Substitutions in a minibinder against threonylcarbamoyl-AMP synthase

The target is threonylcarbamoyl-AMP synthase from Betaproteobacteria, an enzyme that makes a precursor for tRNA modification. The binder is a 63-residue miniprotein.

Target sequence: MSKRITKNIKEAGRLLKDGQLVAFPTETVYGLGADALNPLAVKRVYEAKSRPLDHPLIIHIGLESLLDEFAIHIPRVARDLVARFWPGPLTLVLDASDKVPRIVTGGQDTVAIRFPSHPVAIDLLKEFGGGIVGPSANKFGRLSPTRAEDVARDFGPEVSLILDGGPCAVGIESTIIGFDGESPVMLRPGMIDRESISKEISENVLSAGFKLPRVPGALPSHYAPRTKLRLLGTEEVRRYLEKNAGSHELALLTFQKSFGASPNITTIIASQEPNDYAKNLYQRLRELDSCGAELIIVEAVPEMSPWDGIRDRLTRAAHLA

Starting binder: RARRFSPRFYRLLLAGALLDEPRPFPFAVDFTDDGEDYVAVIDRRDGRPRPRVFRRSDDDRRR

Predicted structure:
């Protein structure tokens, strides 16, 4: 029962103008929206998510000209990426204009901006007529929501309305590109891969990414289910199942149809097509997290560029052995 | 040859890292630039995150 799930865009726009929180779909994940220019509403986003105030938020825009209201010193390569990939699952980190409240930037001098392609997001942004901050609509550190019901499960009346746009078509968070002068830096891989970006701008793109923690005491930081998750190569999965199937309740996400013949294993066979894999990733992890398994095993994904965003999310979700 | 990274590049790594959720401090960000591997360690100082970048090379540990 989520009385707050609706398709009423006009009501959602009014609530945003009144400084209230509205969850909304994008092609990537559902966002927890607030008026980007209302510091009190933005503060409520941080509070609702239990997100640290030094973790900046992404501003969503529905009109390309708003880019120049929120950002300054925009590199030419950034405008080339906008022309090619917006609207879409691309976030740019740019110098913030004086218009952007410091609470939105987490105290940084840069701002993250995206023009999403989801029709409901576009309609909401047009109705609102401004920028909407929208981090993923989940509690900080947990699986991101790809359905309105996921949002309703995690939040109560602190979220005034949840716009229903169905399942998210991309399924994982946006690609994030920043700029050191005219030099692009991929700050987060997503479903727009590094090769596609390099081709568009005819430049190499430095890729920075979170890998397994390298310092003592570091833990997986987010995208994590509650059940422990291990990311294992195909032969490692085979050997693990040979030793442990029959004595443990296991959940398995694998490409291999031959795995998981044991009654103690809940198995999902993953698509070999990376876009379909990504679309369903968080929902599959939620399913495996709820089946009563002691451990979720995920077979490692291919070491090819279209899989970089998927691999990044799985690596962050995985526990060290 | 070792690349020197501008103060802006360090701030960019920090901004990117903090956009993701969650990040217990300290944490590491791996990156590759022009065939060389680097590790940025993001830690807190005076209540503010401050990145430190090291070249990952067995032969160049003193750089």
């Amino acid at each position: 029962m989520s009385k707050r799930i609706t398709k009423n865009i006009k009501e959602a726009g009014r609530l945003l103008k009144d400084g209230q929180l509205v969850a909304f779909p994008t092609e990537t994940v559902y966002g927890l929206g607030a008026d980007a220019l209302n510091p009190l509403a933005v503060k409520r986003v941080y509070e609702a998510k239990s997100r640290p105030l030094d973790h900046p938020l992404i501003i969503h825009i529905g009109l390309e000209s708003l880019l120049d209201e929120f950002a300054i010193h925009i590199p030419r390569v950034a405008r080339d990426l906008v022309a090619r990939f917006w609207p879409g699952p691309l976030t740019l980190v740019l110098d913030a204009s004086d218009k952007v409240p410091r609470i939105v930037t987490g105290g940084q001098d840069t701002v993250a901006i995206r023009f999403p392609s989801h029709p409901v997001a576009i309609d909401l942004l047009k109705e609102f007529g401004g920028g909407i901050v929208g981090p993923s609509a989940n509690k900080f550190g947990r699986l991101s929501p790809t359905r309105a019901e996921d949002v309703a499960r995690d939040f109560g009346p602190e979220v005034s309305l949840i716009l229903d746009g169905g399942p998210c078509a991309v399924g994982i968070e946006s690609t994030i590109i920043g700029f050191d002068g005219e030099s692009p830096v991929m700050l987060r891989p997503g479903m727009i891969d590094r090769e596609s970006i390099s081709k568009e701008i005819s430049e190499n793109v430095l890729s920075a990414g979170f890998k397994l923690p390298r310092v003592p005491g570091a833990l997986p930081s987010h995208y994590a289910p509650r059940t422990k998750l291990r990311l294992l190569g195909t032969e490692e999965v085979r050997r693990y199942l040979e030793k442990n199937a029959g004595s443990h309740e296991l959940a398995l996400l694998t490409f291999q149809k031959s795995f998981g013949a044991s009654p103690n294993i809940t198995t999902i066979i993953a698509s070999q097509e990376p876009n379909d894999y990504a679309k369903n990733l968080y929902q599959r992890l939620r399913e495996l997290d709820s089946c009563g398994a002691e451990l979720i095993i995920v077979e490692a994904v291919p070491e090819m560029s279209p899989w970089d965003g998927i691999r990044d999310r799985l690596t962050r979700a995985a526990h060290l052995a | 040859r070792a690349r020197r990274f501008s103060p802006r590049f360090y701030r960019l790594l920090l901004a990117g890292a903090l956009l993701d959720e969650p990040r217990p401090f300290p944490f590491a960000v791996d990156f590759t630039d022009d065939g060389e591997d680097y590790v940025a360690v993001i830690d807190r100082r005076d209540g503010r995150p401050r990145p430190r970048v090291f070249r990952r090379s067995d032969d160049d540990r003193r750089r």

The site consists mostly of strands and loops. The binder's first helix lies against the target's Gly178, Phe179 and Val185 and reaches toward Pro56, Arg188 and Arg316. Its first strand runs along the target loop around Gly209. All structures and outcomes here are computed, and none has been measured. Each round applies a few substitutions to the best design so far.

Round 1 tries threonine in place of Asp20 and tyrosine in place of Asp30, and the predicted call is essentially no change in binding. Asp20 forms salt bridges with the target's Arg188 and Arg316, whereas threonine packs against Arg188 and hydrogen bonds through its backbone to the target's His222 and Tyr223. Tyr30 repeats the aspartate's contacts. The salt bridges appear replaceable, but the starting design stays.

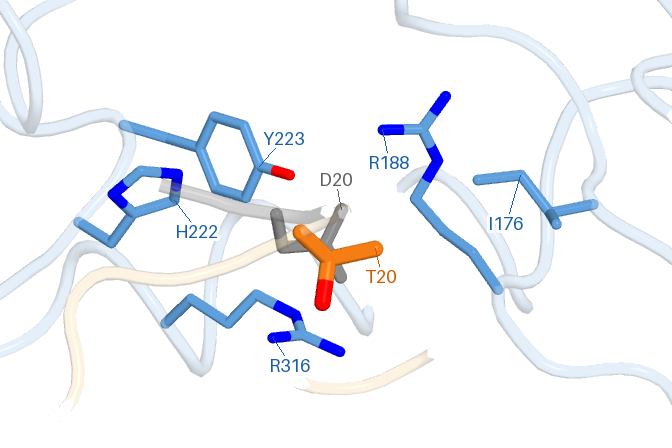
Threonine in place of Asp20 near the target's Arg188 and Arg316, with the old side chain gray, the new one orange and target residues blue. Throughout, dashed lines are the polar contacts of just the one model drawn; the text goes by what most predictions agree on, which may be fewer bonds.

Following round 2, with histidine in place of Leu12, histidine in place of Pro22 and tyrosine in place of Pro49, the target is expected to be bound worse than by the best design so far. His12 keeps leucine's packing on the target's Gly178 and Phe179 and adds hydrogen bonds, including one to Asp95. Tyr49 hydrogen bonds to the target's Asp54. However, position 22 leaves the target's Phe140, and the binder's Asp20 loses its bridge to Arg188. The new polar contacts may not repay the cost of shedding water, and the variant is dropped.

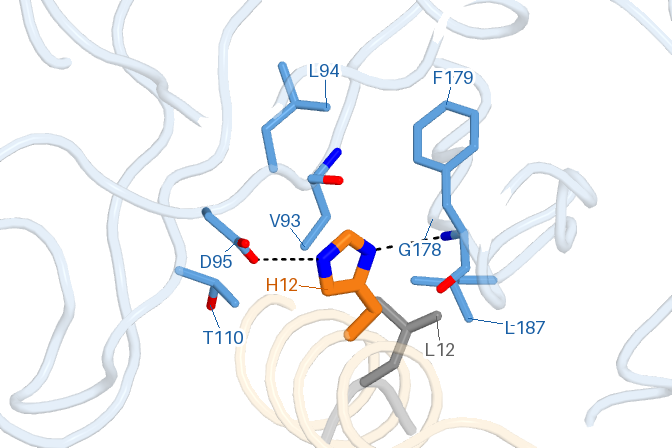
Histidine in place of Leu12, with the target's Val93, Asp95, Gly178 and Phe179.

In round 3, the modeled complex suggests that serine in place of Arg3, glutamate in place of Leu19 and glutamate in place of Pro26 greatly loosen binding. No reliable pose emerges. Of the original residues, only Leu19 has steady contacts, nestling against the target's Pro56, Ala112 and Ile176. A charge in that nonpolar patch is the likeliest cause, though it is not tested alone.

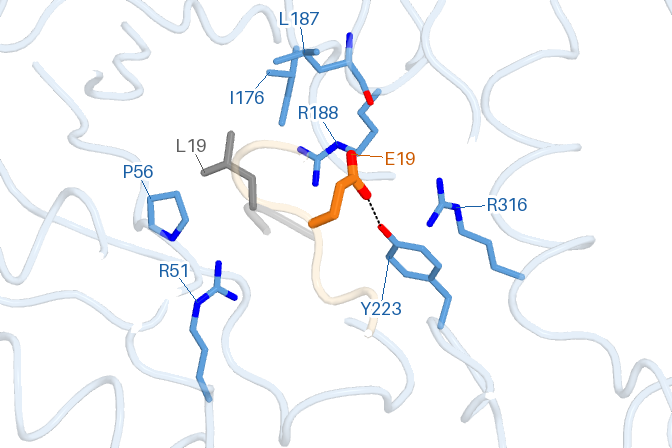
Glutamate in place of Leu19, with the target's Arg51, Pro56 and Ile176.

Round 4 puts histidine in place of Asp20, threonine in place of Pro22 and phenylalanine in place of Thr32, which shifts predicted binding very unfavorably. The model cannot place this binder with confidence. The substitutions remove both the acid facing the target's arginines and the proline resting on its Phe140. Since round 1 tolerates losing that acid, the missing charge alone seems an insufficient explanation.

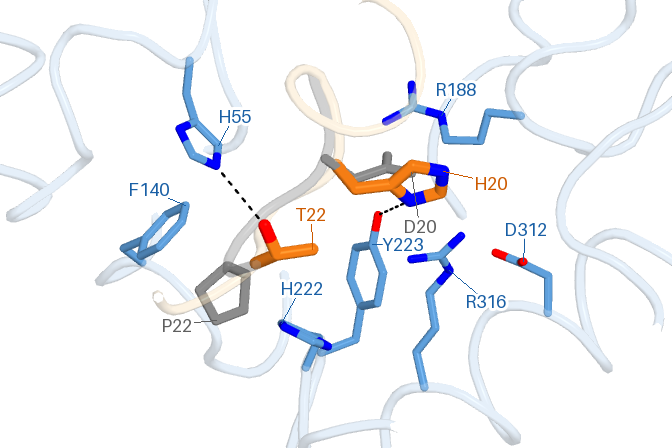
Histidine in place of Asp20 and threonine in place of Pro22, with the target's Phe140, Arg188 and Arg316.

Round 5 looks at proline in place of Asp30 and glutamate in place of Asp34, and the prediction is enhanced binding. Pro30 keeps the backbone hydrogen bond with the target's Gly209 and extends its packing from Lys211 to Leu212 and Pro213. Position 34 has no lasting contact before or after. A compact, rigid ring plausibly fits this loop better than aspartate or tyrosine. Both substitutions are carried forward.

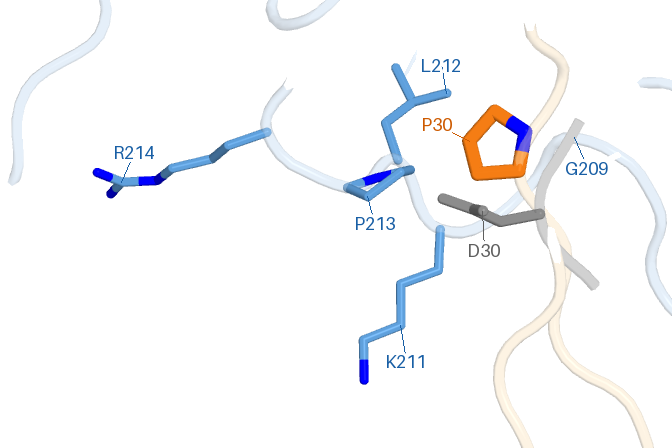
Proline in place of Asp30, with the target's Gly209, Lys211, Leu212 and Pro213.

After round 6, with leucine in place of Asp20, aspartate in place of Glu21 and aspartate in place of Thr32, the target is predicted to be bound far worse. Leu20 trades salt bridges for packing on the target's Arg188. The shorter Asp21 loses glutamate's links to the target's Lys49, Ser136 and Tyr223, touching His55, Leu212 and His222 instead. Asp32 only grazes the target. The whole binder shifts, so blame is hard to assign, and the round 5 design stands.

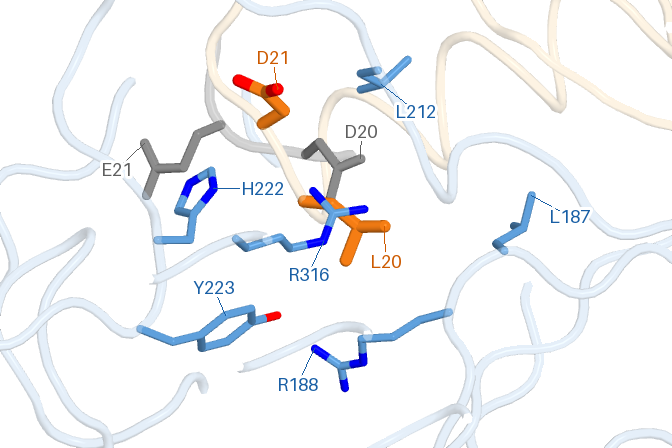
Leucine in place of Asp20 and aspartate in place of Glu21 near the target's Arg188, His222 and Arg316, with the old binder laid onto the new pose.

For round 7, modeling suggests that glutamine in place of Arg8, aspartate in place of Thr32 and phenylalanine in place of Asp33 tighten binding. Gln8 gives up a salt bridge with the target's Asp95 but keeps the hydrogen bond to the backbone of Phe179. Phe33 offers the target's Leu206 a nonpolar partner, probably a better match than an acid. Asp32 now lies against the target's Lys211, which also gains a salt bridge from the binder's Asp37, although Pro30 loses its bond to Gly209. The trio becomes part of the best design so far.

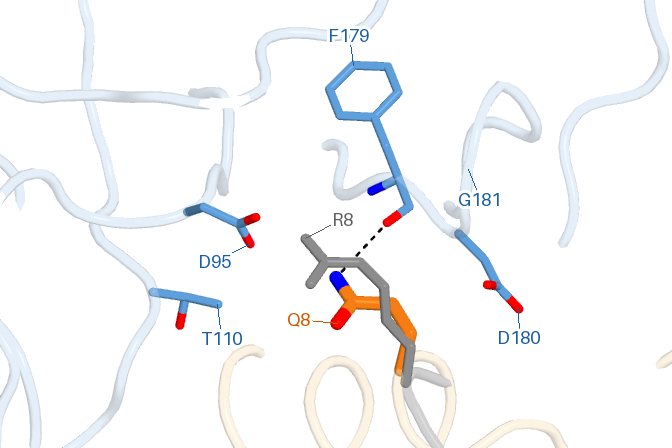
Glutamine in place of Arg8, with the target's Asp95, Phe179 and Asp180.

In round 8, aspartate in place of Pro22 and alanine in place of Pro49 move predicted binding in an unfavorable direction. Pro22 packs among the target's Arg51, Pro52, His55 and Phe140. Aspartate retains only Phe140, adding a hydrogen bond to the backbone of Gly141. Ala49 hardly reaches the target's Asp54, on which proline rests. Reduced packing in this pose may explain the decline, and both prolines stay.

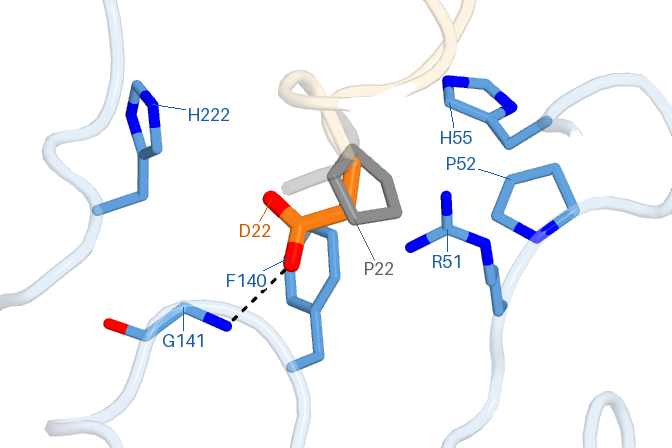
Aspartate in place of Pro22, with the target's Arg51, Pro52, His55 and Phe140.

Round 9 tests lysine in place of Leu12, tyrosine in place of Ala15 and arginine in place of Asp32, and the predicted call is sharply reduced binding. No dependable pose is found, and each substitution is suspect. Lysine brings charge to a patch that includes the target's Phe179, Val185 and Leu187. Tyrosine may crowd the target's Thr110, which alanine just brushes, and arginine may repel the target's Lys211.

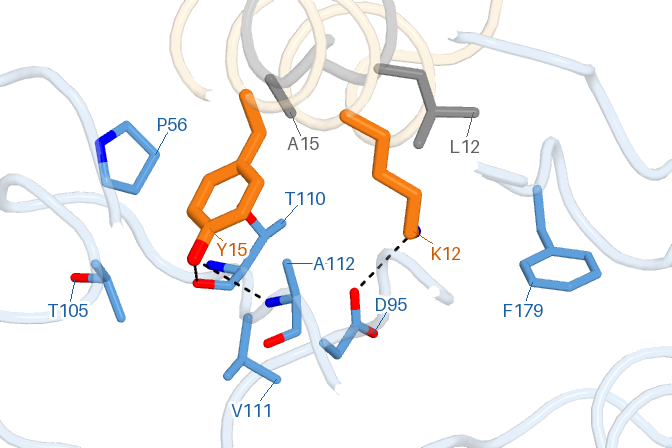
Lysine in place of Leu12 and tyrosine in place of Ala15, with the target's Asp95, Thr110 and Phe179.

With round 10's leucine in place of Asp20, aspartate in place of Glu21 and threonine in place of Asp32, the target is expected to be bound less well. As in round 6, the pose moves, Leu20 settles on the target's Arg188, and Asp21 loses glutamate's polar partners. Thr32 also lets go of the target's Lys211. The two rounds share the changes at positions 20 and 21 without separating their effects, and the round 7 design remains.

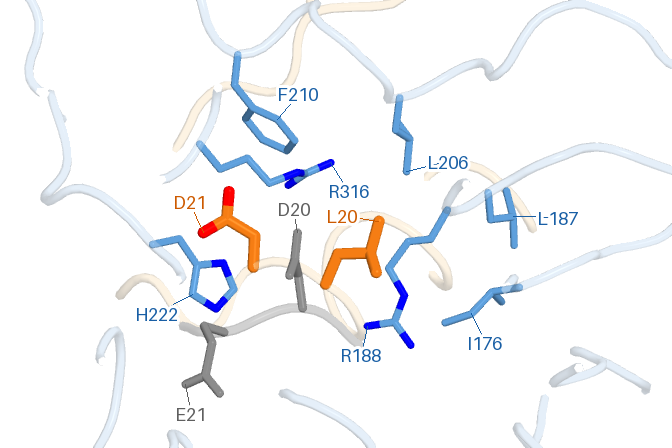
Leucine in place of Asp20 and aspartate in place of Glu21, with the target's Arg188, His222 and Arg316.

The model for round 11 suggests that arginine in place of Phe9, alanine in place of Phe27 and tyrosine in place of Phe33 loosen binding severely. It yields no trustworthy pose. The original rings all meet nonpolar target residues: Phe9 touches Val185 and Ala208, Phe27 touches Leu219, and Phe33 touches Leu206. Adding charge, removing bulk or adding a hydroxyl could each disturb such packing.

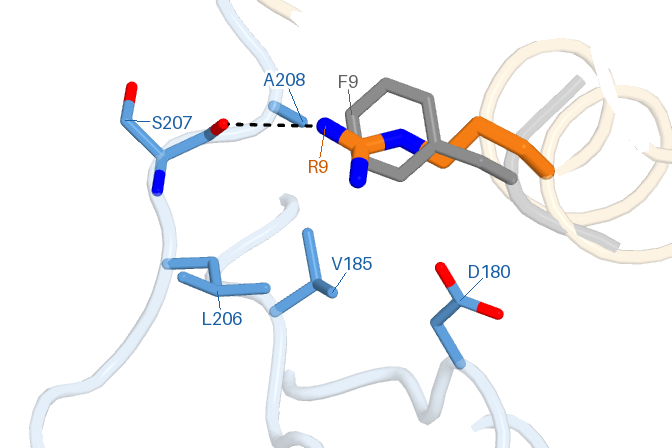
Arginine in place of Phe9, with the target's Val185, Leu206 and Ala208.

Round 12 brings arginine in place of Leu18, leucine in place of Asp32 and valine in place of Phe33, a set that shifts computed binding strongly for the worse. The binder's position becomes uncertain. Leu18 normally rests on the target's His55 and Pro56, where a long charged chain may fit poorly near Arg51. The other substitutions remove the acid beside the target's Lys211 and shrink the side chain covering its Leu206.

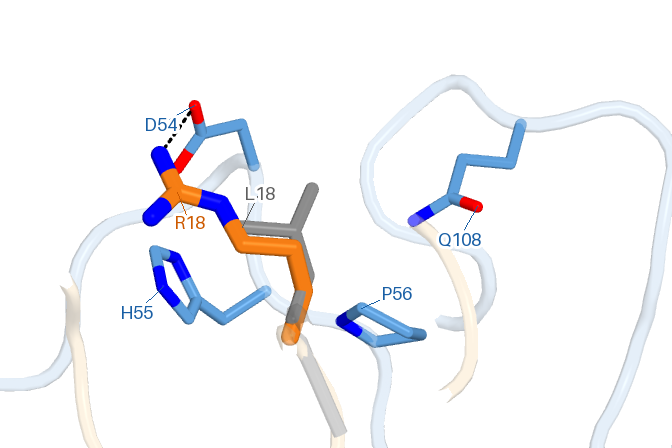
Arginine in place of Leu18, with the target's Asp54, His55, Pro56 and Gln108.

Round 13 examines leucine in place of Phe9, proline in place of Ala15 and arginine in place of Glu21, and the prediction is much weaker binding. Again there is no credible pose. Proline probably disrupts the binder's helix, arginine reverses the charge paired with the target's Lys49, and leucine offers less surface to the target's Val185. Rounds 8 to 13 thus leave the round 7 design in place.

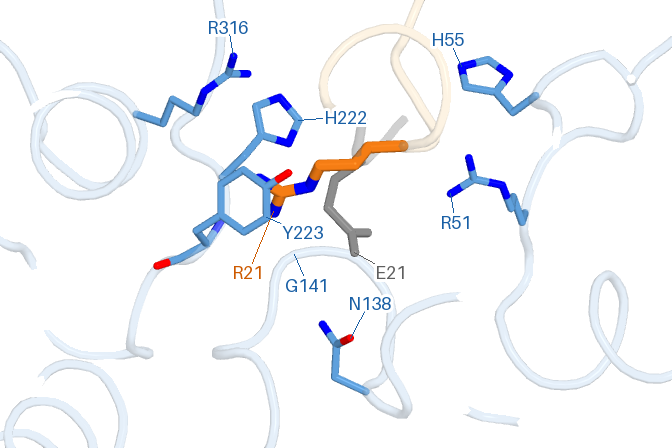
Arginine in place of Glu21 near the target's Arg51, His55 and Asn138, with the variant laid onto the earlier design's pose.

Following round 14, with leucine in place of Asp20, valine in place of Phe25 and lysine in place of Arg44, the target is predicted to be bound better. Leu20 gives up polar bonds to the target's Tyr223 and Arg316 and packs on Arg188 and Phe210. The binder's Leu13 and Ala17 also meet Phe210, forming a nonpolar cluster that may drive the gain. Position 25 moves from the target's His55 to Asp54, and Lys44 preserves the salt bridge with Asp54. Leu20 also appears in losing rounds, so its value seems to depend on its neighbors. All three substitutions are kept.

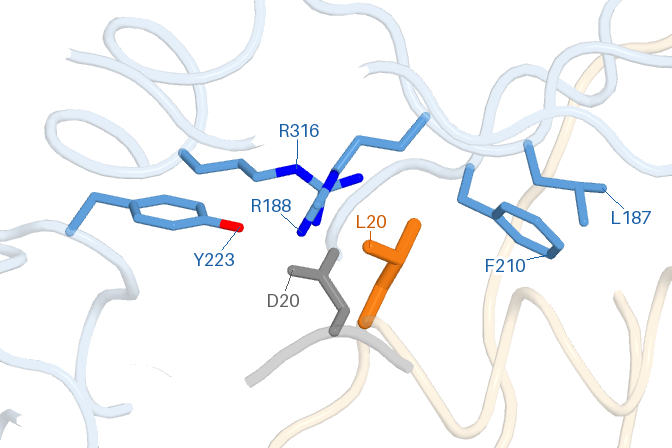
Leucine in place of Asp20, with the target's Arg188, Phe210 and Arg316.

In round 15, the modeled complex suggests that aspartate in place of Glu21, aspartate in place of Pro22 and arginine in place of Asp43 leave binding about the same. Position 21 now holds the target's His55 through its backbone, which either acid can do. Asp22 keeps proline's contacts with the target's Phe140 and His222 and adds a salt bridge to Arg51. Position 43 stays clear of the target. Asp21 and Asp22 appear tolerable in this setting, but the variant is not adopted.

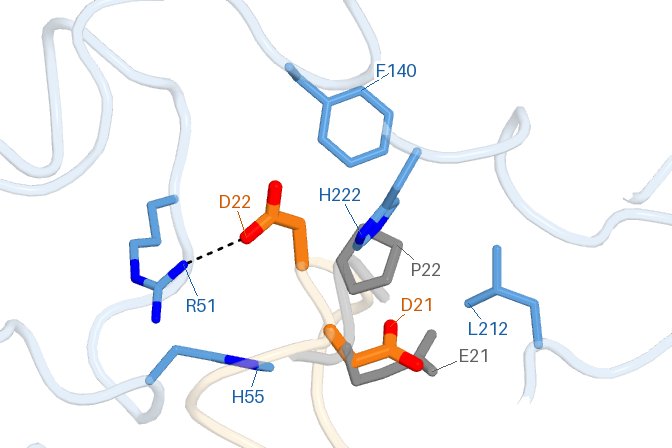
Aspartate in place of both Glu21 and Pro22, with the target's Arg51, His55, Phe140 and His222.

The overall best is the round 14 design, which has a confidently modeled interface and is predicted to bind far better than the start.

Final binder: RARRFSPQFYRLLLAGALLLEPRPVPFAVPFDFEGEDYVAVIDKRDGRPRPRVFRRSDDDRRR

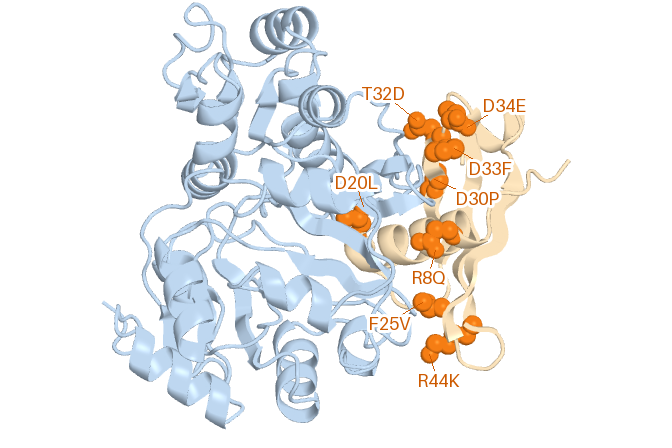
The final complex, with the target pale blue, the binder pale orange and side chains that differ from the start as orange spheres.

The predictions favor a largely nonpolar helix face. The binder's Phe9 and Leu12 cover the target's surface around Phe179 and Val185, Leu18 and Leu19 meet Pro56, and Leu13, Ala17 and Leu20 gather around Phe210. Along the binder's strand, they favor proline at 30 against the target's Lys211 to Pro213, an acid at 32 beside Lys211, and phenylalanine at 33 on Leu206. At the edges, the preferred design has a hydrogen bond donor at 8 for the backbone of the target's Phe179 and a positive charge at 44 for its Asp54.

The predictions argue against charge at binder positions 9, 12, 18 and 19, a bulky residue or proline at 15, and positive charge at 21 or 32. Because substitutions always come in groups, these preferences are inferences. Taken together, they suggest that this target rewards well-fitted packing more than additional polar bonds.